# Nanobody replacements at a helical face of hemerythrin

The target is hemerythrin subunit A from the marine worm *Sipunculus nudus*, part of an oxygen carrier that uses non-heme iron. The site lies mostly on its helices, with a contribution from the N-terminal loop, and mixes aromatic and charged side chains.

Target sequence: MPFPVPDPFVWDTSFQVFYFELDEKHRGIFQALFALGNDNNPSNLKLLYRVTANHFAEEEGFMQTANYGGYRSHKVLHEDFLAKLRSFKAPVPDKDVYFAKDWLVQHIKTIDFKYKNLL

Starting nanobody (VHH): EVQLLESGGGEVQPGGSLRLSCAASGFTDDINRMSWYRQAPGKQREWVSTIFTFGSKLYAESVKGRFTISRDNAKNTLYLQMSSLRAEDTAVYYCATLAFGYIRGRLVVREYWGQGTLVTVKP

All structures and outcomes here come from structure prediction, and none has been tested experimentally. Residues are numbered sequentially along each chain, without an antibody numbering scheme. Each variant is made from the best design so far, the incumbent, and compared with it.

## CDR3 and CDR2 around target Y98 and W103

According to the structural model, V109F in CDR3 greatly decreases binding. In the starting design, binder V109 rests against target Y98. With phenylalanine there, the nanobody cannot be placed reliably, so the new contacts are unknown. The space beside Y98 may suit a small branched side chain and be too tight for a ring. V109 stays.

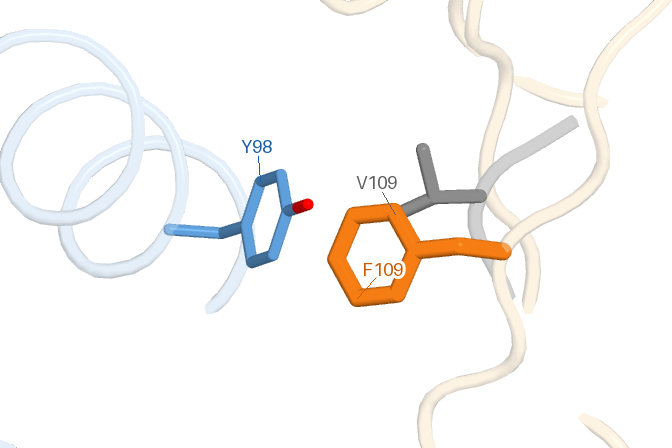
V109F beside target Y98, with the old side chain in gray, the new one in orange and the target in blue. Each close-up shows one of several predicted models, with close polar atoms joined by dashes; only those that persist from model to model count as bonds in the text.

Flagging F52R in CDR2: binding is predicted to be much looser than the incumbent's. Binder F52 lies against target W103, while the arginine variant has no dependable docking. Trading a flat, nonpolar ring for a flexible, charged chain probably removes packing that this patch needs. The replacement is dropped.

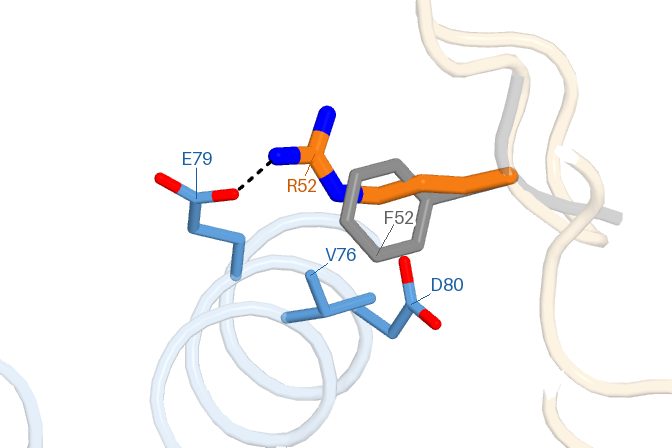
F52R, with the old binder laid onto the new pose near target V76, E79 and D80.

Swapped into the incumbent, S56E in CDR2 severely impairs modelled binding. The small serine only grazes target L77, D80 and W103. The variant's position on the target is uncertain, but a longer, acidic side chain could crowd these neighbours and be repelled by D80. S56 is kept.

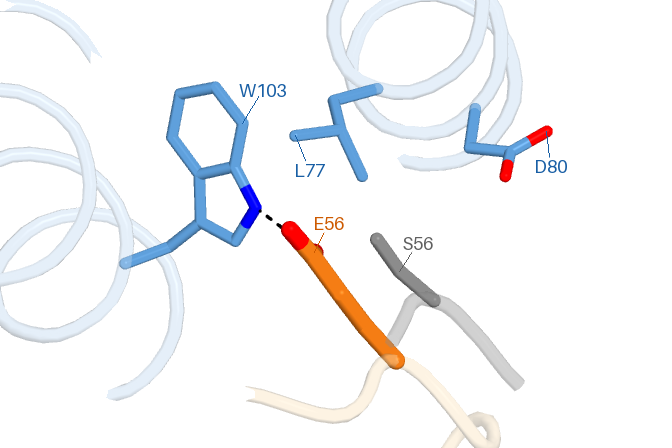
S56E with target L77, D80 and W103.

With F52K in CDR2, the complex is expected to form far less readily. The ring that meets target W103 is removed again, and again no trustworthy arrangement emerges. Lysine and arginine differ in shape yet fare alike, which suggests that losing the ring, adding a positive charge, or both are costly here. The incumbent keeps F52.

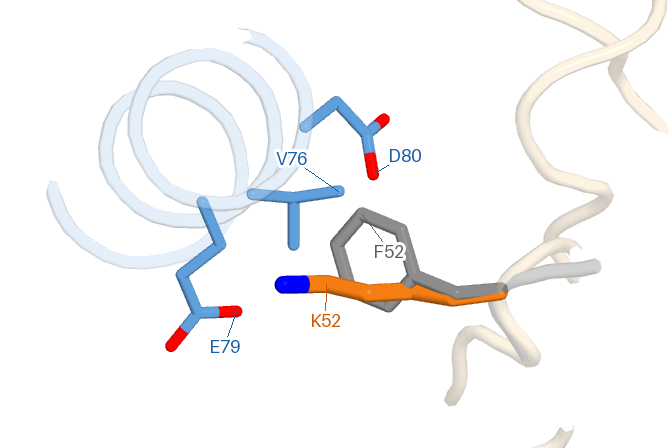
F52K, with the old binder superimposed on the new pose near target V76, E79 and D80.

Following F100Y in CDR3, predicted binding is reduced. Binder F100 sits against target K95 and Y98. Tyrosine keeps the ring and adds only a hydroxyl, yet the binding geometry becomes uncertain. One reading is that the ring's tip has little room, or no partner for a polar group. F100 stays.

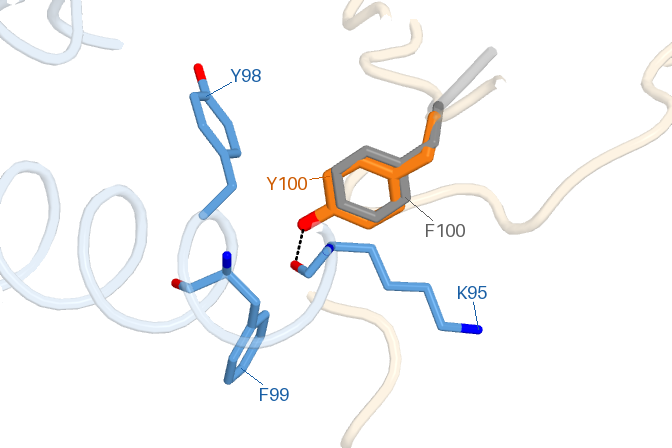
F100Y with target K95, Y98 and F99.

The structural model indicates that F54W in CDR2 decreases binding. Binder F54 contacts target D80, K84 and W103, a largely charged setting for an aromatic ring. The tryptophan variant gives no reliable contacts to compare, though its larger ring system may fit poorly among these residues. The starting design remains the incumbent.

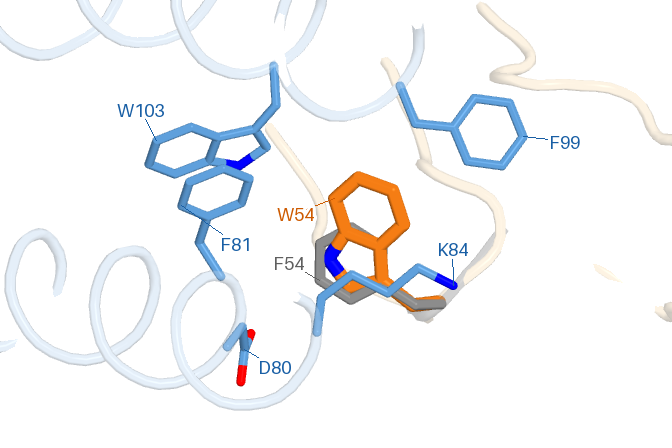
F54W among target D80, F81, K84, F99 and W103.

## CDR1 and CDR3 along target K95 to D102

Flagging N32L in CDR1: binding is predicted to be tighter than the incumbent's. Binder N32 touches target F99 and hydrogen-bonds to target D102. Leucine gives up that bond but packs against target Y98, F99 and D102, and binder Y102 gains contact with target K95.

Leucine is close to asparagine in size, but nonpolar. Beside two aromatic rings, covering hydrophobic surface appears to be worth more than a hydrogen bond that water could also supply. N32L is carried forward.

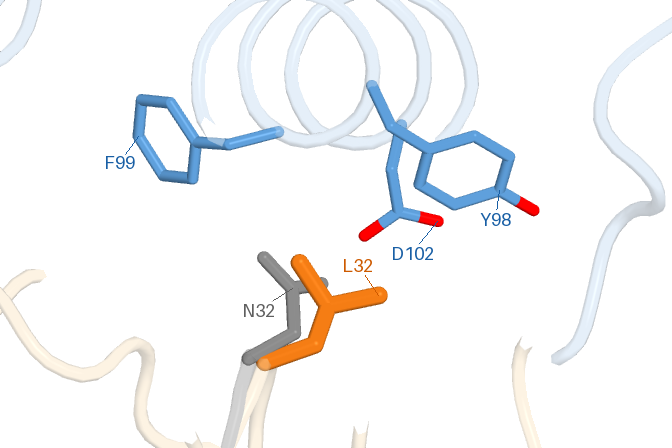
N32L against target Y98, F99 and D102.

Swapped into the new incumbent, Y102R in CDR3 sharply impairs computed binding. Binder Y102 leans on target K95, whereas the arginine finds no lasting partner. Other contacts shift too: binder D30 loses its salt bridge to target K95 and ends up near the like-charged target D96, binder L32 leaves target D102, and binder F100 leaves target Y98.

New packing of binder D29 on target K95, and of binder F54 on target F81, evidently does not compensate. The cost seems to lie in this wider rearrangement. Y102 stays.

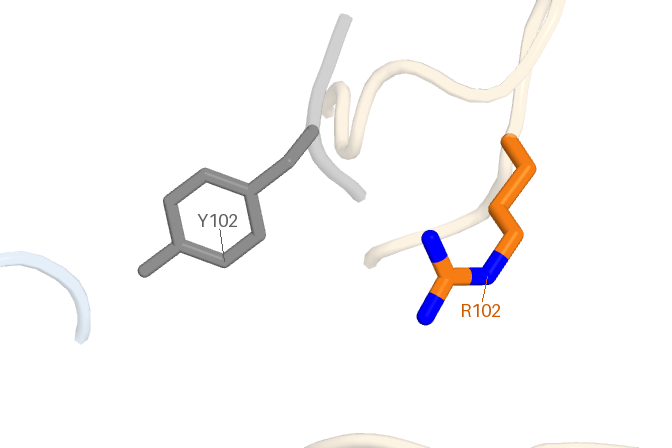
Y102R, with the old binder laid onto the new pose and no target residue near enough to draw.

With R33Y in CDR1, the complex is predicted to form far less readily. In the incumbent, binder R33 lies against target D102 and Q106 and forms a salt bridge with that aspartate. Neutral tyrosine cannot supply the charge pairing, which may be why the variant settles into no convincing position. R33 is kept.

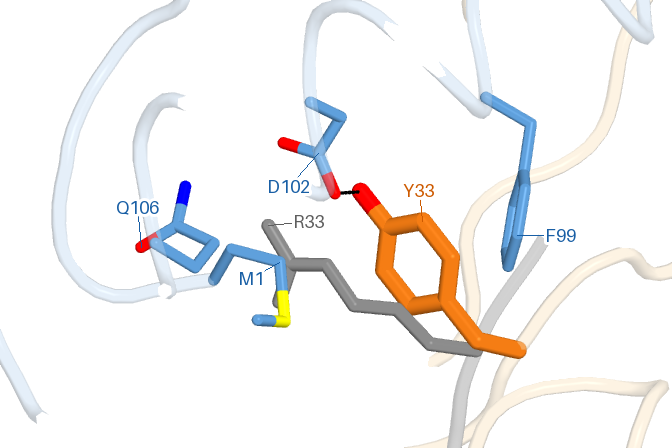
R33Y with target M1, F99, D102 and Q106.

Following F100D in CDR3, modelled binding is greatly reduced. Binder F100 packs against target K95 and Y98. An aspartate could in principle pair with the lysine, but no dependable complex emerges to support that. Together with F100Y, this suggests that the position needs a nonpolar ring, probably to cover the lysine's hydrocarbon stem and the neighbouring tyrosine. The replacement is dropped.

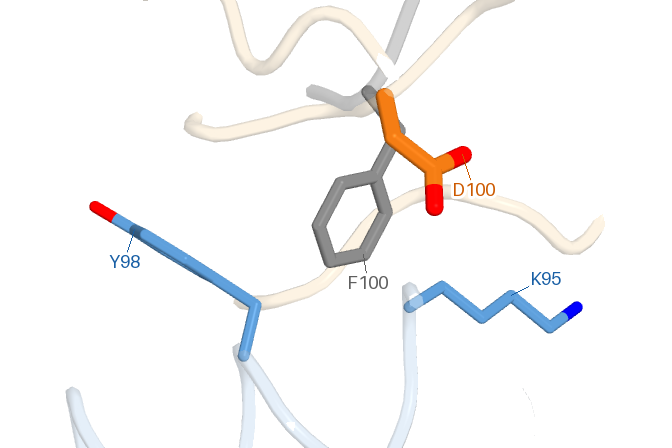
F100D beside target K95 and Y98.

According to the model, D30A in CDR1 strongly decreases binding. Binder D30 both touches target K95 and forms a salt bridge with it. Alanine removes the carboxylate, and the nanobody's placement becomes unclear. As with R33Y, the likely cause is the loss of a charge pair that helps hold CDR1 on the helix. The incumbent still carries only N32L.

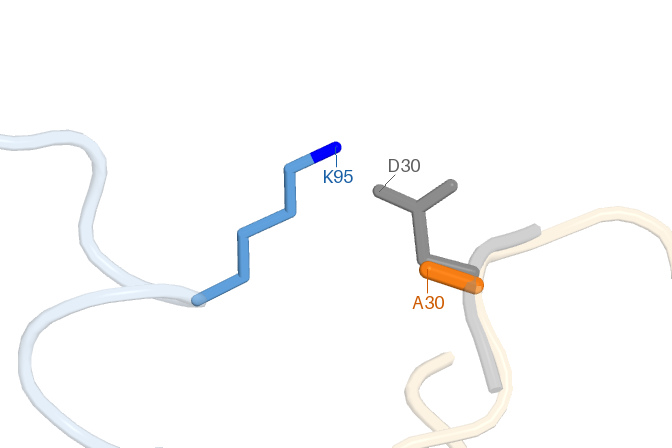
D30A beside target K95.

## CDR2 near target F99, and the neighbouring loops

Flagging F52W in CDR2: binding is expected to be much tighter than the incumbent's. At this stage, binder F52 contacts target F99, W103 and Q106. Tryptophan keeps these partners and adds both packing and a hydrogen bond with target D102. Nearby, binder F54 loses contact with target D80 and W103.

The indole offers a broader aromatic face and an NH donor without the charge of arginine or lysine. That combination plausibly suits an aromatic patch with an aspartate at its edge. F52W joins N32L in the incumbent.

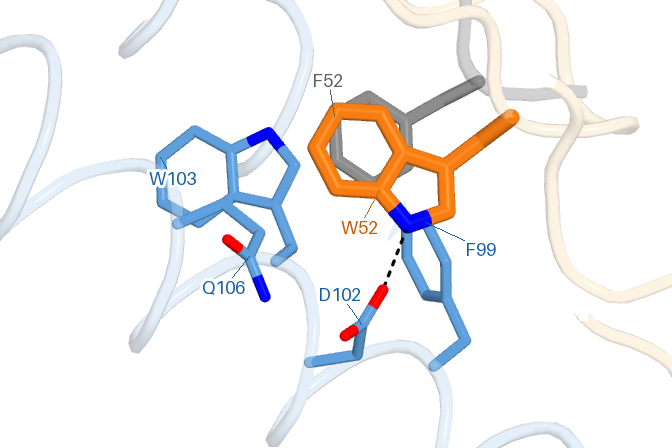
F52W among target F99, D102, W103 and Q106.

Introduced into this incumbent, S35V at the end of CDR1 slightly impairs predicted binding. Neither serine nor valine makes a persistent contact with the target, so any effect is probably indirect. Binder R33, Y37 and W47 gain contacts with target Q106, M1 and T110, respectively, while binder W52 loses its packing on target D102 and binder L107 leaves target Y98. These mixed shifts do not clearly explain the small decline. S35 stays.

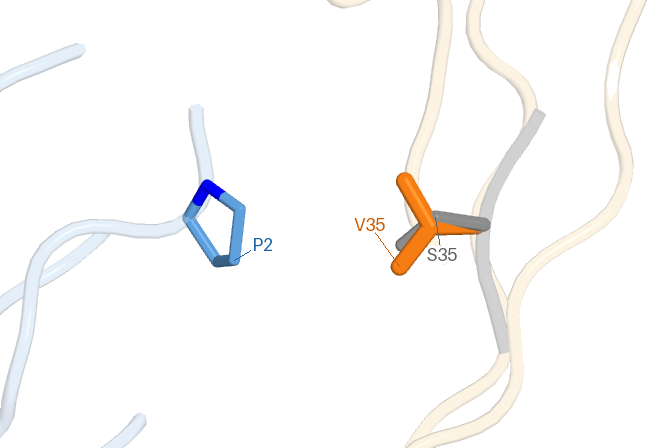
S35V with target P2.

With F54K in CDR2, the complex is predicted to form more readily. In the incumbent, binder F54 now rests on target K84 and F99. Lysine retains both contacts and also reaches target D96, packing against it and forming a salt bridge. Binder S56 gains a hydrogen bond to target D80.

The lysine's hydrocarbon stem seems to stand in for the ring while its charged tip finds a partner, something the earlier tryptophan at this position could not offer. F54K is tried only alongside N32L and F52W, so its benefit may depend on them. It is carried forward.

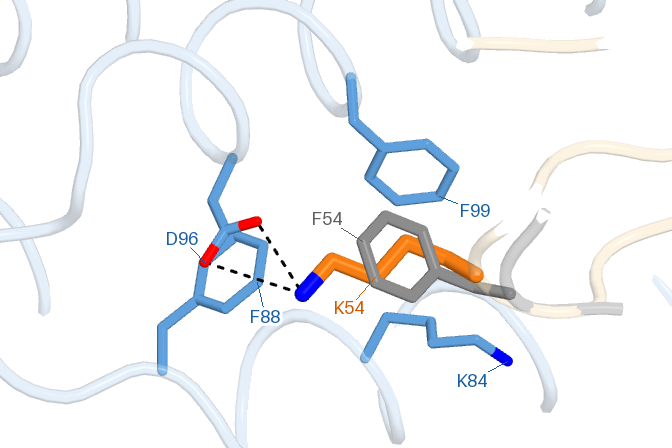
F54K with target K84, F88, D96 and F99.

Following Y102K in CDR3, computed binding is essentially unaltered. Binder Y102 hydrogen-bonds to target D94 and lies against target K95, whereas lysine only brushes D94. Packing also lapses between binder R33 and target D102, and between binder K54 and target D96.

The contacts do not explain why these losses cost so little. Positive charge alone seems insufficient to account for the earlier Y102R result, although that variant comes from a different incumbent. With no gain, Y102 is kept.

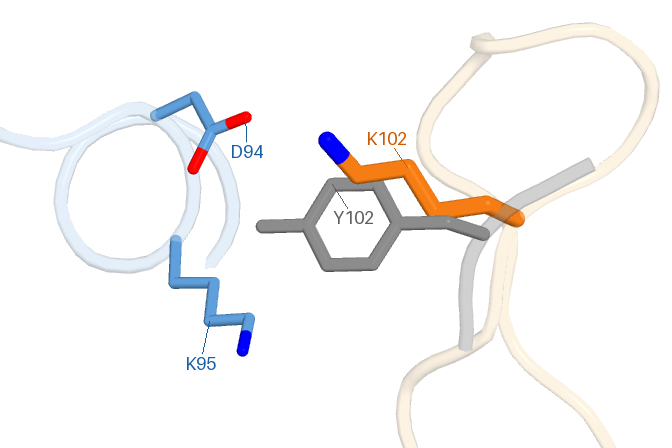
Y102K beside target D94 and K95.

## The whole interface

The best design overall carries N32L, F52W and F54K. It is predicted to bind far better than the starting nanobody, and its interface is modelled with confidence.

Final sequence: EVQLLESGGGEVQPGGSLRLSCAASGFTDDILRMSWYRQAPGKQREWVSTIWTKGSKLYAESVKGRFTISRDNAKNTLYLQMSSLRAEDTAVYYCATLAFGYIRGRLVVREYWGQGTLVTVKP

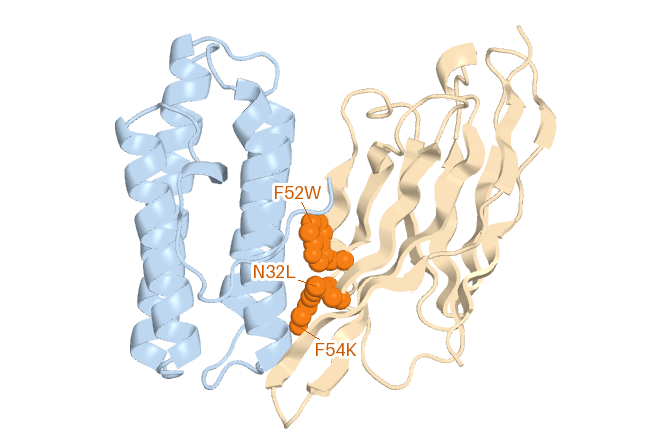
The final complex, with the target in pale blue, the binder in pale orange and the side chains that differ from the start as orange spheres.

The predictions favor nonpolar cover for target Y98, F99 and W103. On the binder, that means leucine at 32, phenylalanine at 100, a compact valine at 109 and tryptophan at 52, which also hydrogen-bonds to target D102 and brings the largest predicted gain.

Around this core, they favor matched charges: binder D30 with target K95, binder R33 with target D102, and binder K54 with target D96. A small, neutral serine at binder position 56 suits target D80. Further modelled contacts, including binder L58 on target L77 and I111 and binder E61 with target K114, are not probed by any replacement.

The predictions argue against a positive charge at binder position 52, glutamate at 56, tryptophan at 54, phenylalanine at 109, arginine at 102, added polarity at 100, and removal of the charge at 30 or 33. They favor extra bulk or charge where it preserves the residue's existing packing and reaches a specific partner on the target.